# Reading the interface between a minibinder and a Derxia Hpt domain

The target is an Hpt domain-containing protein from Derxia: MLSRDNPPVFDPAALDRLRIPVGAGQVPLVVTTLRLFIETTPKLANDVIRGLRDGDVDTTRLAAHTLKSNSAIVGAEALAALARDIELKARDGKLESAVASRFEKLYAESVAKLVGALADESRKAGIG

The starting design is an 86-residue minibinder: SEEEREEEVEELYENGELPEEPYYRFQRLKEALREARGNPQLRAVVRMRYDQFVDQVEDGTADNEETFAKVEEIINRVEHYVEQNQ

This is the structural model for those sequences.
Amino acid sequence: MLSRDNPPVFDPAALDRLRIPVGAGQVPLVVTTLRLFIETTPKLANDVIRGLRDGDVDTTRLAAHTLKSNSAIVGAEALAALARDIELKARDGKLESAVASRFEKLYAESVAKLVGALADESRKAGIG
Amino acid sequence: SEEEREEEVEELYENGELPEEPYYRFQRLKEALREARGNPQLRAVVRMRYDQFVDQVEDGTADNEETFAKVEEIINRVEHYVEQNQ
């Protein structure tokens, strides 16, 4: 039996916390949340990548902090873990510009899985 | 910081760079964040919309019907939550 020592790129169980009852005619919270993540995080990801490359501690810290929280909510666990590490190192003034390429690849992989999850959740809800 | 972002929006409004309609919605989103504090999942969703809206304010692209409709959707969800938890 193997433990989960490394967070997965996407853990769909996180979405269960977003399947709370909504009012009649309201879009399910899980769909709204996935849409918002996909809409809002490109700017955050760009800020992290440029901040790492440019040595911009404050931009990197703030963007990583937000991305960590948002990623955990949608089950992007590997991205949340990397964002946490980046945030902590930025707090210490210890940016690692070499991480930018790895972060960029993980972000792209994470979004691809979440786009698929959004499509599945939208079909279940009948909203396309 | 959150305080710095709020101060930047207030400054834009005071300088005449932010119209009334997006400023009103900024204030409603701030209230919605406070009202959602008892539900972490809802608060997180409100926070995502708030951050996106503030980005649009700072970019000068917040004053439009599509953006307002997205803000209203989140505010209505919080109002429903508050009504159900009184």

The binder's helix 3 lies across a largely hydrophobic patch formed by the target's Leu29, Thr33, Leu36 and Ile73. The target's Arg17 and Leu18 sit at one end, and its Glu39, Thr40 and Lys43 at the other. Binder helix 4 runs alongside, reaching a target loop at Val27.

All structures and outcomes here are computed rather than measured. Each candidate makes substitutions in the best design so far and is compared with it.

## Helix 3 near the target's Glu39 and Lys43

How does Asp55→Tyr affect the favourability of binding? It is predicted to go down. The aspartate rests against the target's Lys43, whereas the tyrosine meets the target's Leu44, Leu62 and Ala63 and hydrogen-bonds to its Asp47. Reaching these may require a less suitable pose, so Asp55 stays.

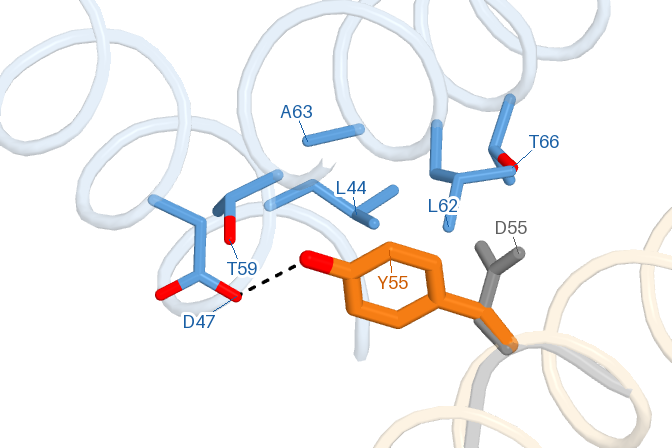
Asp55→Tyr near target Leu44, Asp47, Leu62 and Ala63, with the old binder laid onto the new pose, the old side chain gray, the new one orange and target residues blue. Throughout, dashed lines are the polar contacts of just the one model drawn; a bond that most other predictions lack is treated as absent in the text.

Which way does Arg49→Tyr shift affinity? Neither way, by the prediction. The tyrosine keeps the contact with the target's Leu36 but gives up the salt bridge to its Glu39. Arg49 is retained.

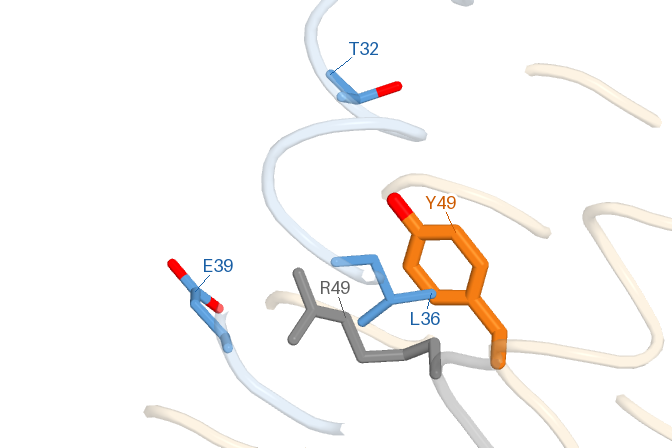
Arg49→Tyr with target Thr32, Leu36 and Glu39.

Would Arg49→Thr make the binder better? Probably not; predicted binding looks unchanged. Threonine also lacks the salt bridge and only grazes the target's Leu36. The arginine stays, though apparently little depends on it.

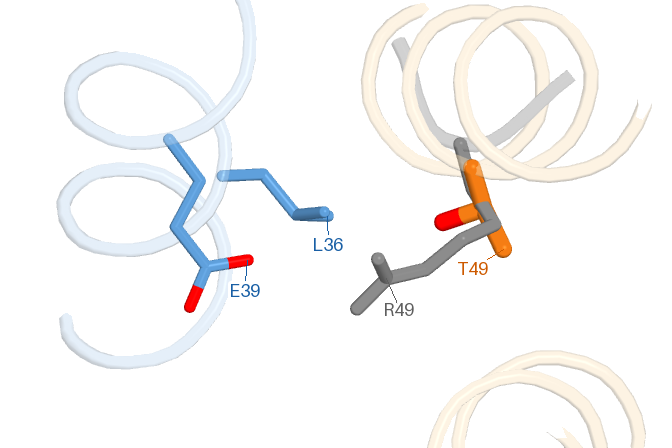
Arg49→Thr with target Leu36 and Glu39.

## Helix 4 and the edges of the site

Does Glu73→Pro improve, impair or maintain binding? It likely impairs it, in the model. The glutamate brushes the target's Thr32, while proline makes no lasting contact. Proline also lacks the backbone NH that a helix relies on, which may add to the cost. It is dropped.

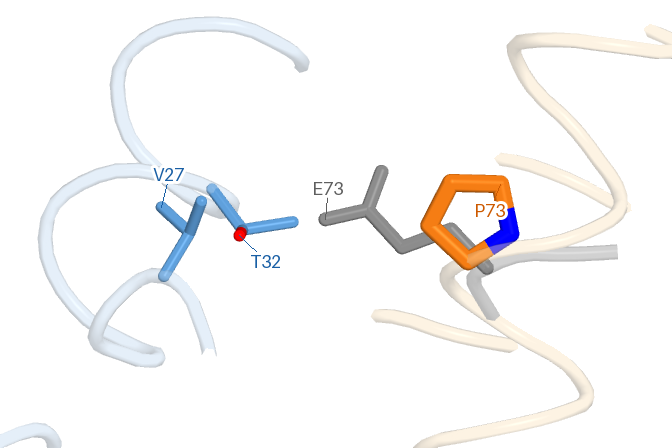
Glu73→Pro with target Val27 and Thr32.

What does Asp51→Asn do to the favourability of binding? It is computed to be about the same. Both side chains merely skim the target's Thr66, so the charge at this edge of helix 3 seems unimportant. Asp51 remains.

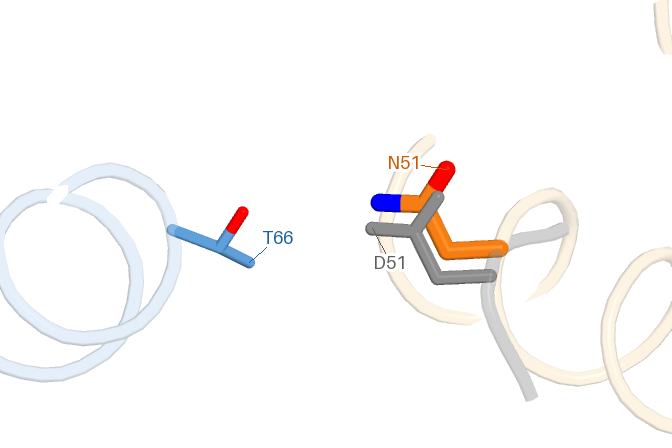
Asp51→Asn with target Thr66.

In which direction does Ile74→Arg move affinity? Sharply downward, the prediction says. Isoleucine only lightly touches the target's Thr32 and Leu36, yet with arginine the complex cannot be modelled reliably. A long, charged side chain may disturb the binder's own packing here, so Ile74 stays.

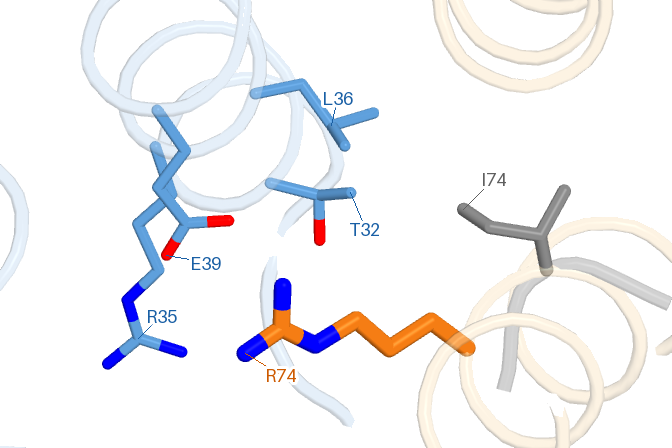
Ile74→Arg with target Thr32, Arg35, Leu36 and Glu39.

Would Glu73→Met give a better binder? Probably not; predicted binding looks worse. Methionine suits helices, but like proline it fails to stay in touch with the target. Perhaps a flexible polar group is what suits the spot beside the target's Thr32. Glu73 is kept.

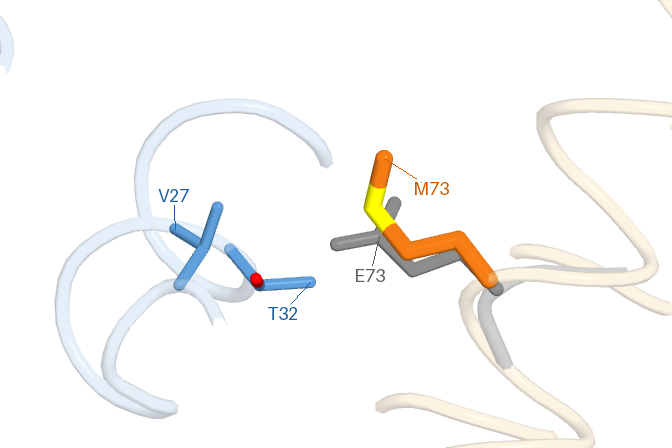
Glu73→Met with target Val27 and Thr32.

Does Gln52→Lys/His80→Tyr improve, impair or maintain binding? The pair is predicted to improve it, and this candidate becomes the best design so far. In helix 3, Lys52 loses glutamine's hydrogen bond to the target's Glu39 but lies against that residue and Thr40, placing a positive charge near an acid.

In helix 4, histidine hardly reaches the target's loop, while Tyr80 settles against its Pro21, Val22 and Gly23, a natural surface for a flat ring. The binder's Glu73 also gains a hydrogen bond to the target's Thr32. Because the substitutions arrive together, neither can claim the credit.

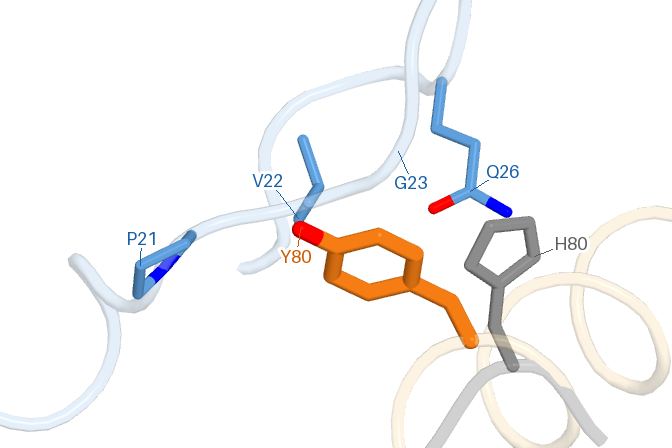
His80→Tyr with target Pro21, Val22, Gly23 and Gln26.

## The middle of helix 3

How is the favourability of binding affected by Val45→Arg? It is predicted to fall steeply. Valine nestles against the target's Leu29 and Thr33, and the arginine candidate finds no convincing placement. This snug, mostly nonpolar spot probably has neither room nor a partner for the charge. Val45 stays.

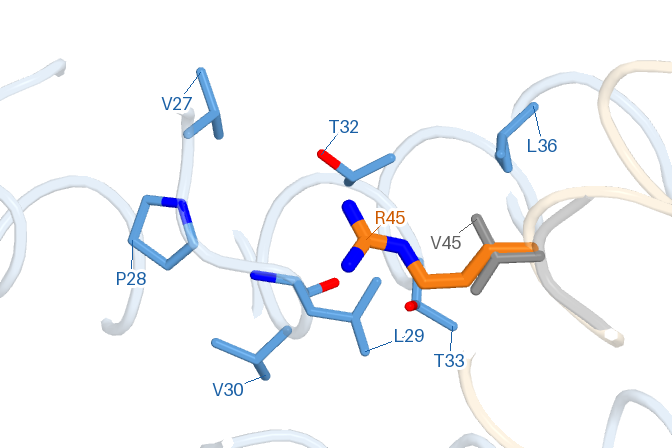
Val45→Arg laid onto the earlier design's pose, with target Leu29, Thr32, Thr33 and Leu36.

Which way does Ala44→Gly shift affinity? Upward, according to the model, and the glycine is carried forward. Alanine presses on the target's Ile73, which glycine scarcely touches. Meanwhile, the binder's Leu42 gains contact with the target's Ile20, and Met48 sits against the target's Ile73. Glycine usually weakens a helix, but removing the methyl group may let this one seat better.

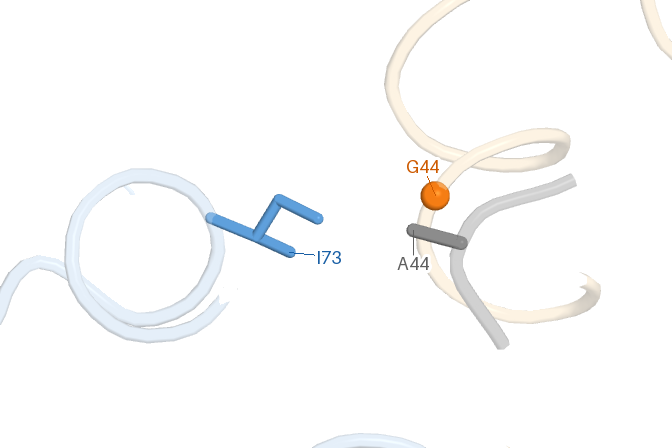
Ala44→Gly with target Ile73.

Would Met48→Asn make the binder better? Probably not; predicted binding looks far worse. Methionine spans the target's Leu36, Asn70 and Ile73, and with asparagine no dependable pose emerges. A short, polar side chain presumably cannot fill that greasy space, so Met48 is retained.

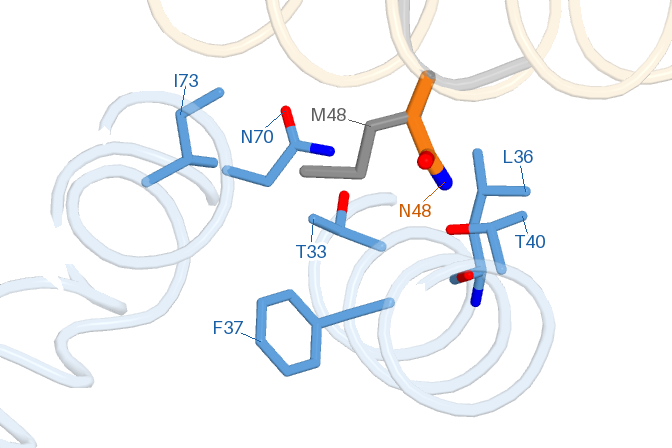
Met48→Asn laid onto the earlier design's pose, with target Leu36, Phe37, Asn70 and Ile73.

## Along the target's Arg17 to Thr32 stretch

Does Asn39→Tyr improve, impair or maintain binding? It likely improves it, in the model, giving a new best design so far. From the loop before helix 3, asparagine only just reaches the target's Ile20. Tyrosine lays its ring on that residue and hydrogen-bonds to the backbone of the target's Arg17. Covering more hydrophobic surface is a plausible source of the gain.

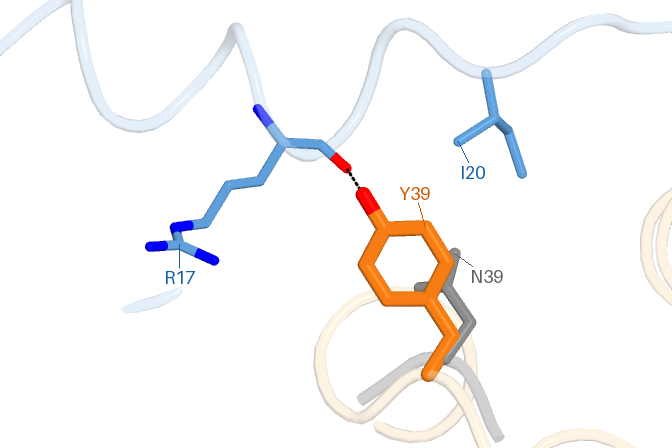
Asn39→Tyr with target Arg17 and Ile20.

What does Tyr39→Phe/Gln41→Leu do to the favourability of binding? The computed value drops a long way. Phe39 holds neither of the tyrosine's contacts. At the start of helix 3, Leu41 keeps glutamine's contact with the target's Arg17 and adds the target's Leu18 and Ile73, but the binder's Leu42 loses the target's Leu29. This end of the helix may have shifted. The candidate cannot tell us which substitution is responsible, and both are discarded.

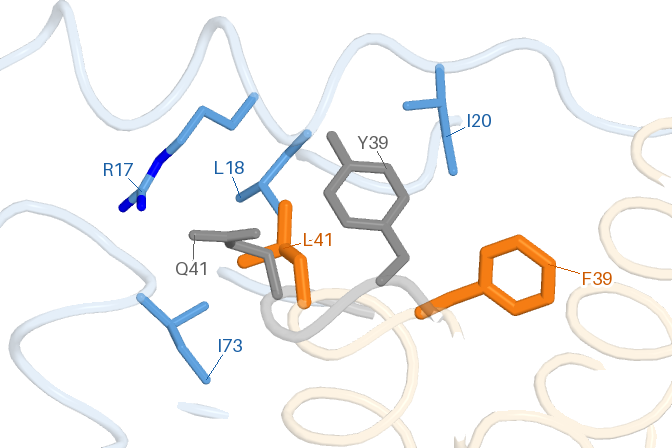
Tyr39→Phe/Gln41→Leu with target Arg17, Leu18, Ile20 and Ile73.

In which direction does Arg77→Gln move affinity? Predicted affinity rises, and Gln77 joins the best design so far. Arginine stretches from helix 4 along the target's Val22 and Gln26 and hydrogen-bonds to its Val27 backbone. Glutamine keeps that bond, adds one to the target's Thr32 and tucks against its Leu29. The compact amide, both donor and acceptor, seems to fit this niche better. The binder's Tyr81 also reaches the target's Ile20.

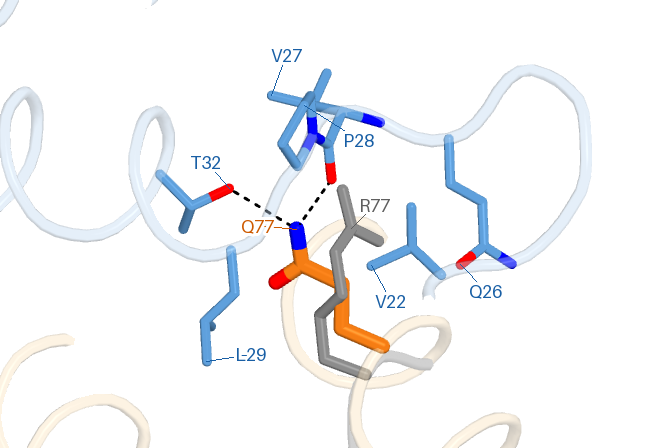
Arg77→Gln with target Val22, Gln26, Val27, Leu29 and Thr32.

Would Gln77→Phe give a better binder? Probably not; it looks much worse in the prediction. The ring touches the target's Val22, Gln26, Leu29 and Thr32, but cannot make glutamine's hydrogen bonds. Covering polar groups without satisfying them is a likely cost, so Gln77 stays.

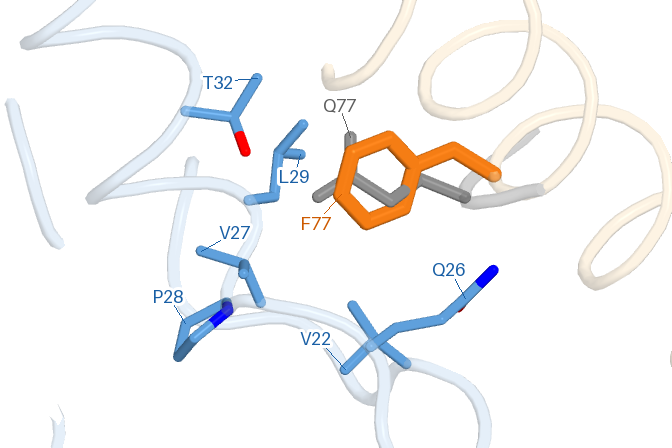
Gln77→Phe with target Val22, Gln26, Val27, Leu29 and Thr32.

Does Tyr39→Phe alone improve, impair or maintain binding? It is expected to maintain it, and Tyr39 is kept. Phenylalanine loses the hydrogen bond to the target's Arg17 but still covers its Ile20, suggesting that the ring matters more than the hydroxyl. The earlier double substitution therefore probably suffered from Leu41 or from the combination, although position 77 has changed since then.

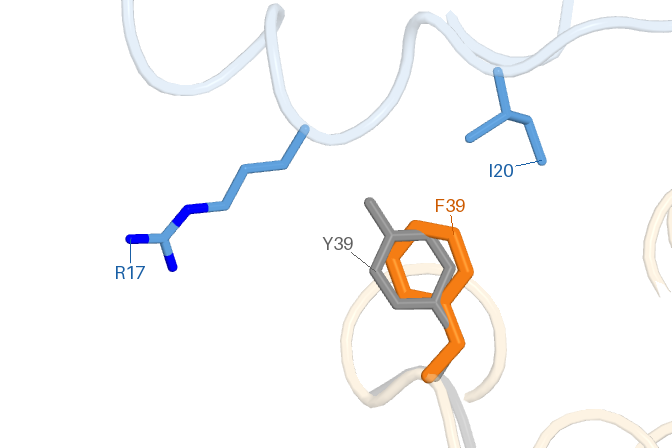
Tyr39→Phe with target Arg17 and Ile20.

How is the favourability of binding affected by Glu73→Tyr? It is predicted to go down greatly. Glutamate now lies against the target's Val27 and Thr32 and hydrogen-bonds to the latter. Tyrosine touches both, but bonds instead to the backbone of the target's Val27 and Leu29.

Elsewhere, the binder's Gln77 loses its bond to the target's Val27, Val45 loses the target's Leu29, and Arg49 loses its salt bridge. The bulky ring seems to displace its neighbours, and Glu73 remains.

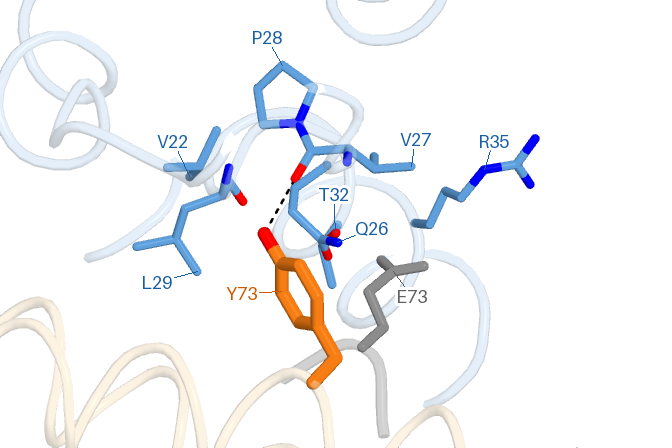
Glu73→Tyr with target Val27, Pro28, Leu29 and Thr32.

Which way does Gln41→Glu shift affinity? Neither way, as modelled. Glutamate keeps the contact with the target's Arg17 and adds a salt bridge to it. Exposed charge pairs often do little more than repay the cost of shedding water, which may be the case here. Gln41 stays.

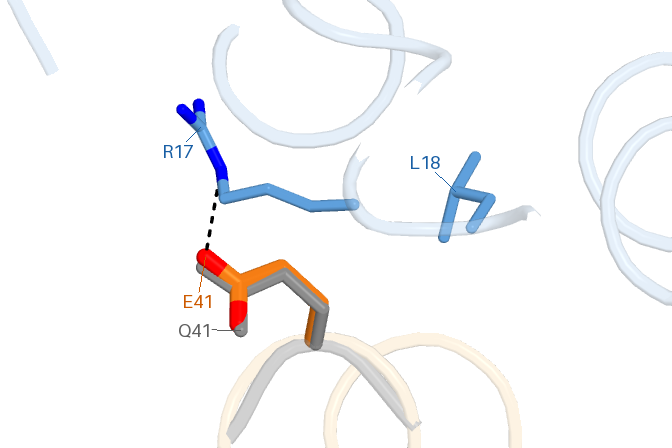
Gln41→Glu with target Arg17 and Leu18.

## The whole interface

The best design overall carries Asn39→Tyr/Ala44→Gly/Gln52→Lys/Arg77→Gln/His80→Tyr. It is predicted to bind far better than the starting design, and its interface is modelled with confidence.

Its sequence is: SEEEREEEVEELYENGELPEEPYYRFQRLKEALREARGYPQLRGVVRMRYDKFVDQVEDGTADNEETFAKVEEIINQVEYYVEQNQ

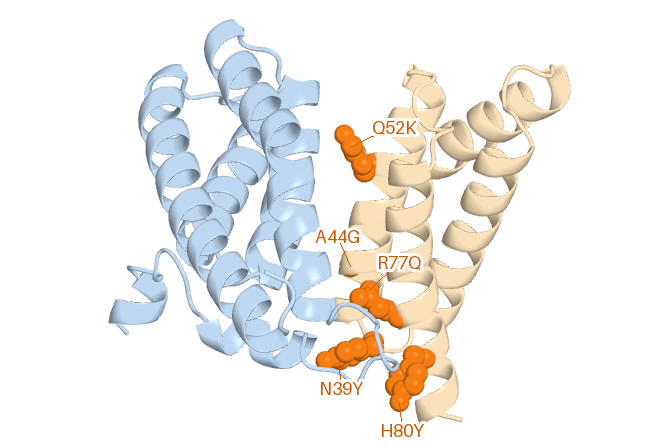
The final complex, with the target pale blue, the binder pale orange and side chains that differ from the start as orange spheres.

The predictions favour a nonpolar centre on helix 3, with Val45 against the target's Leu29 and Thr33, Met48 across its Leu36, Asn70 and Ile73, and glycine at binder position 44. They favour an aromatic ring at binder position 39 over the target's Ile20, which Leu42 and Tyr81 also contact. Tyr80 on the target's loop and Lys52 beside its Glu39 are supported only as a pair.

Near the target's Val27 and Thr32, the predictions prefer slim hydrogen-bonding side chains, the binder's Glu73 and Gln77. Salt bridges from binder positions 41 and 49 appear optional, as does the charge at 51.

They disfavour arginine at binder positions 45 and 74, asparagine at 48, tyrosine at 55, phenylalanine at 77, proline, methionine or tyrosine at 73, and possibly leucine at 41.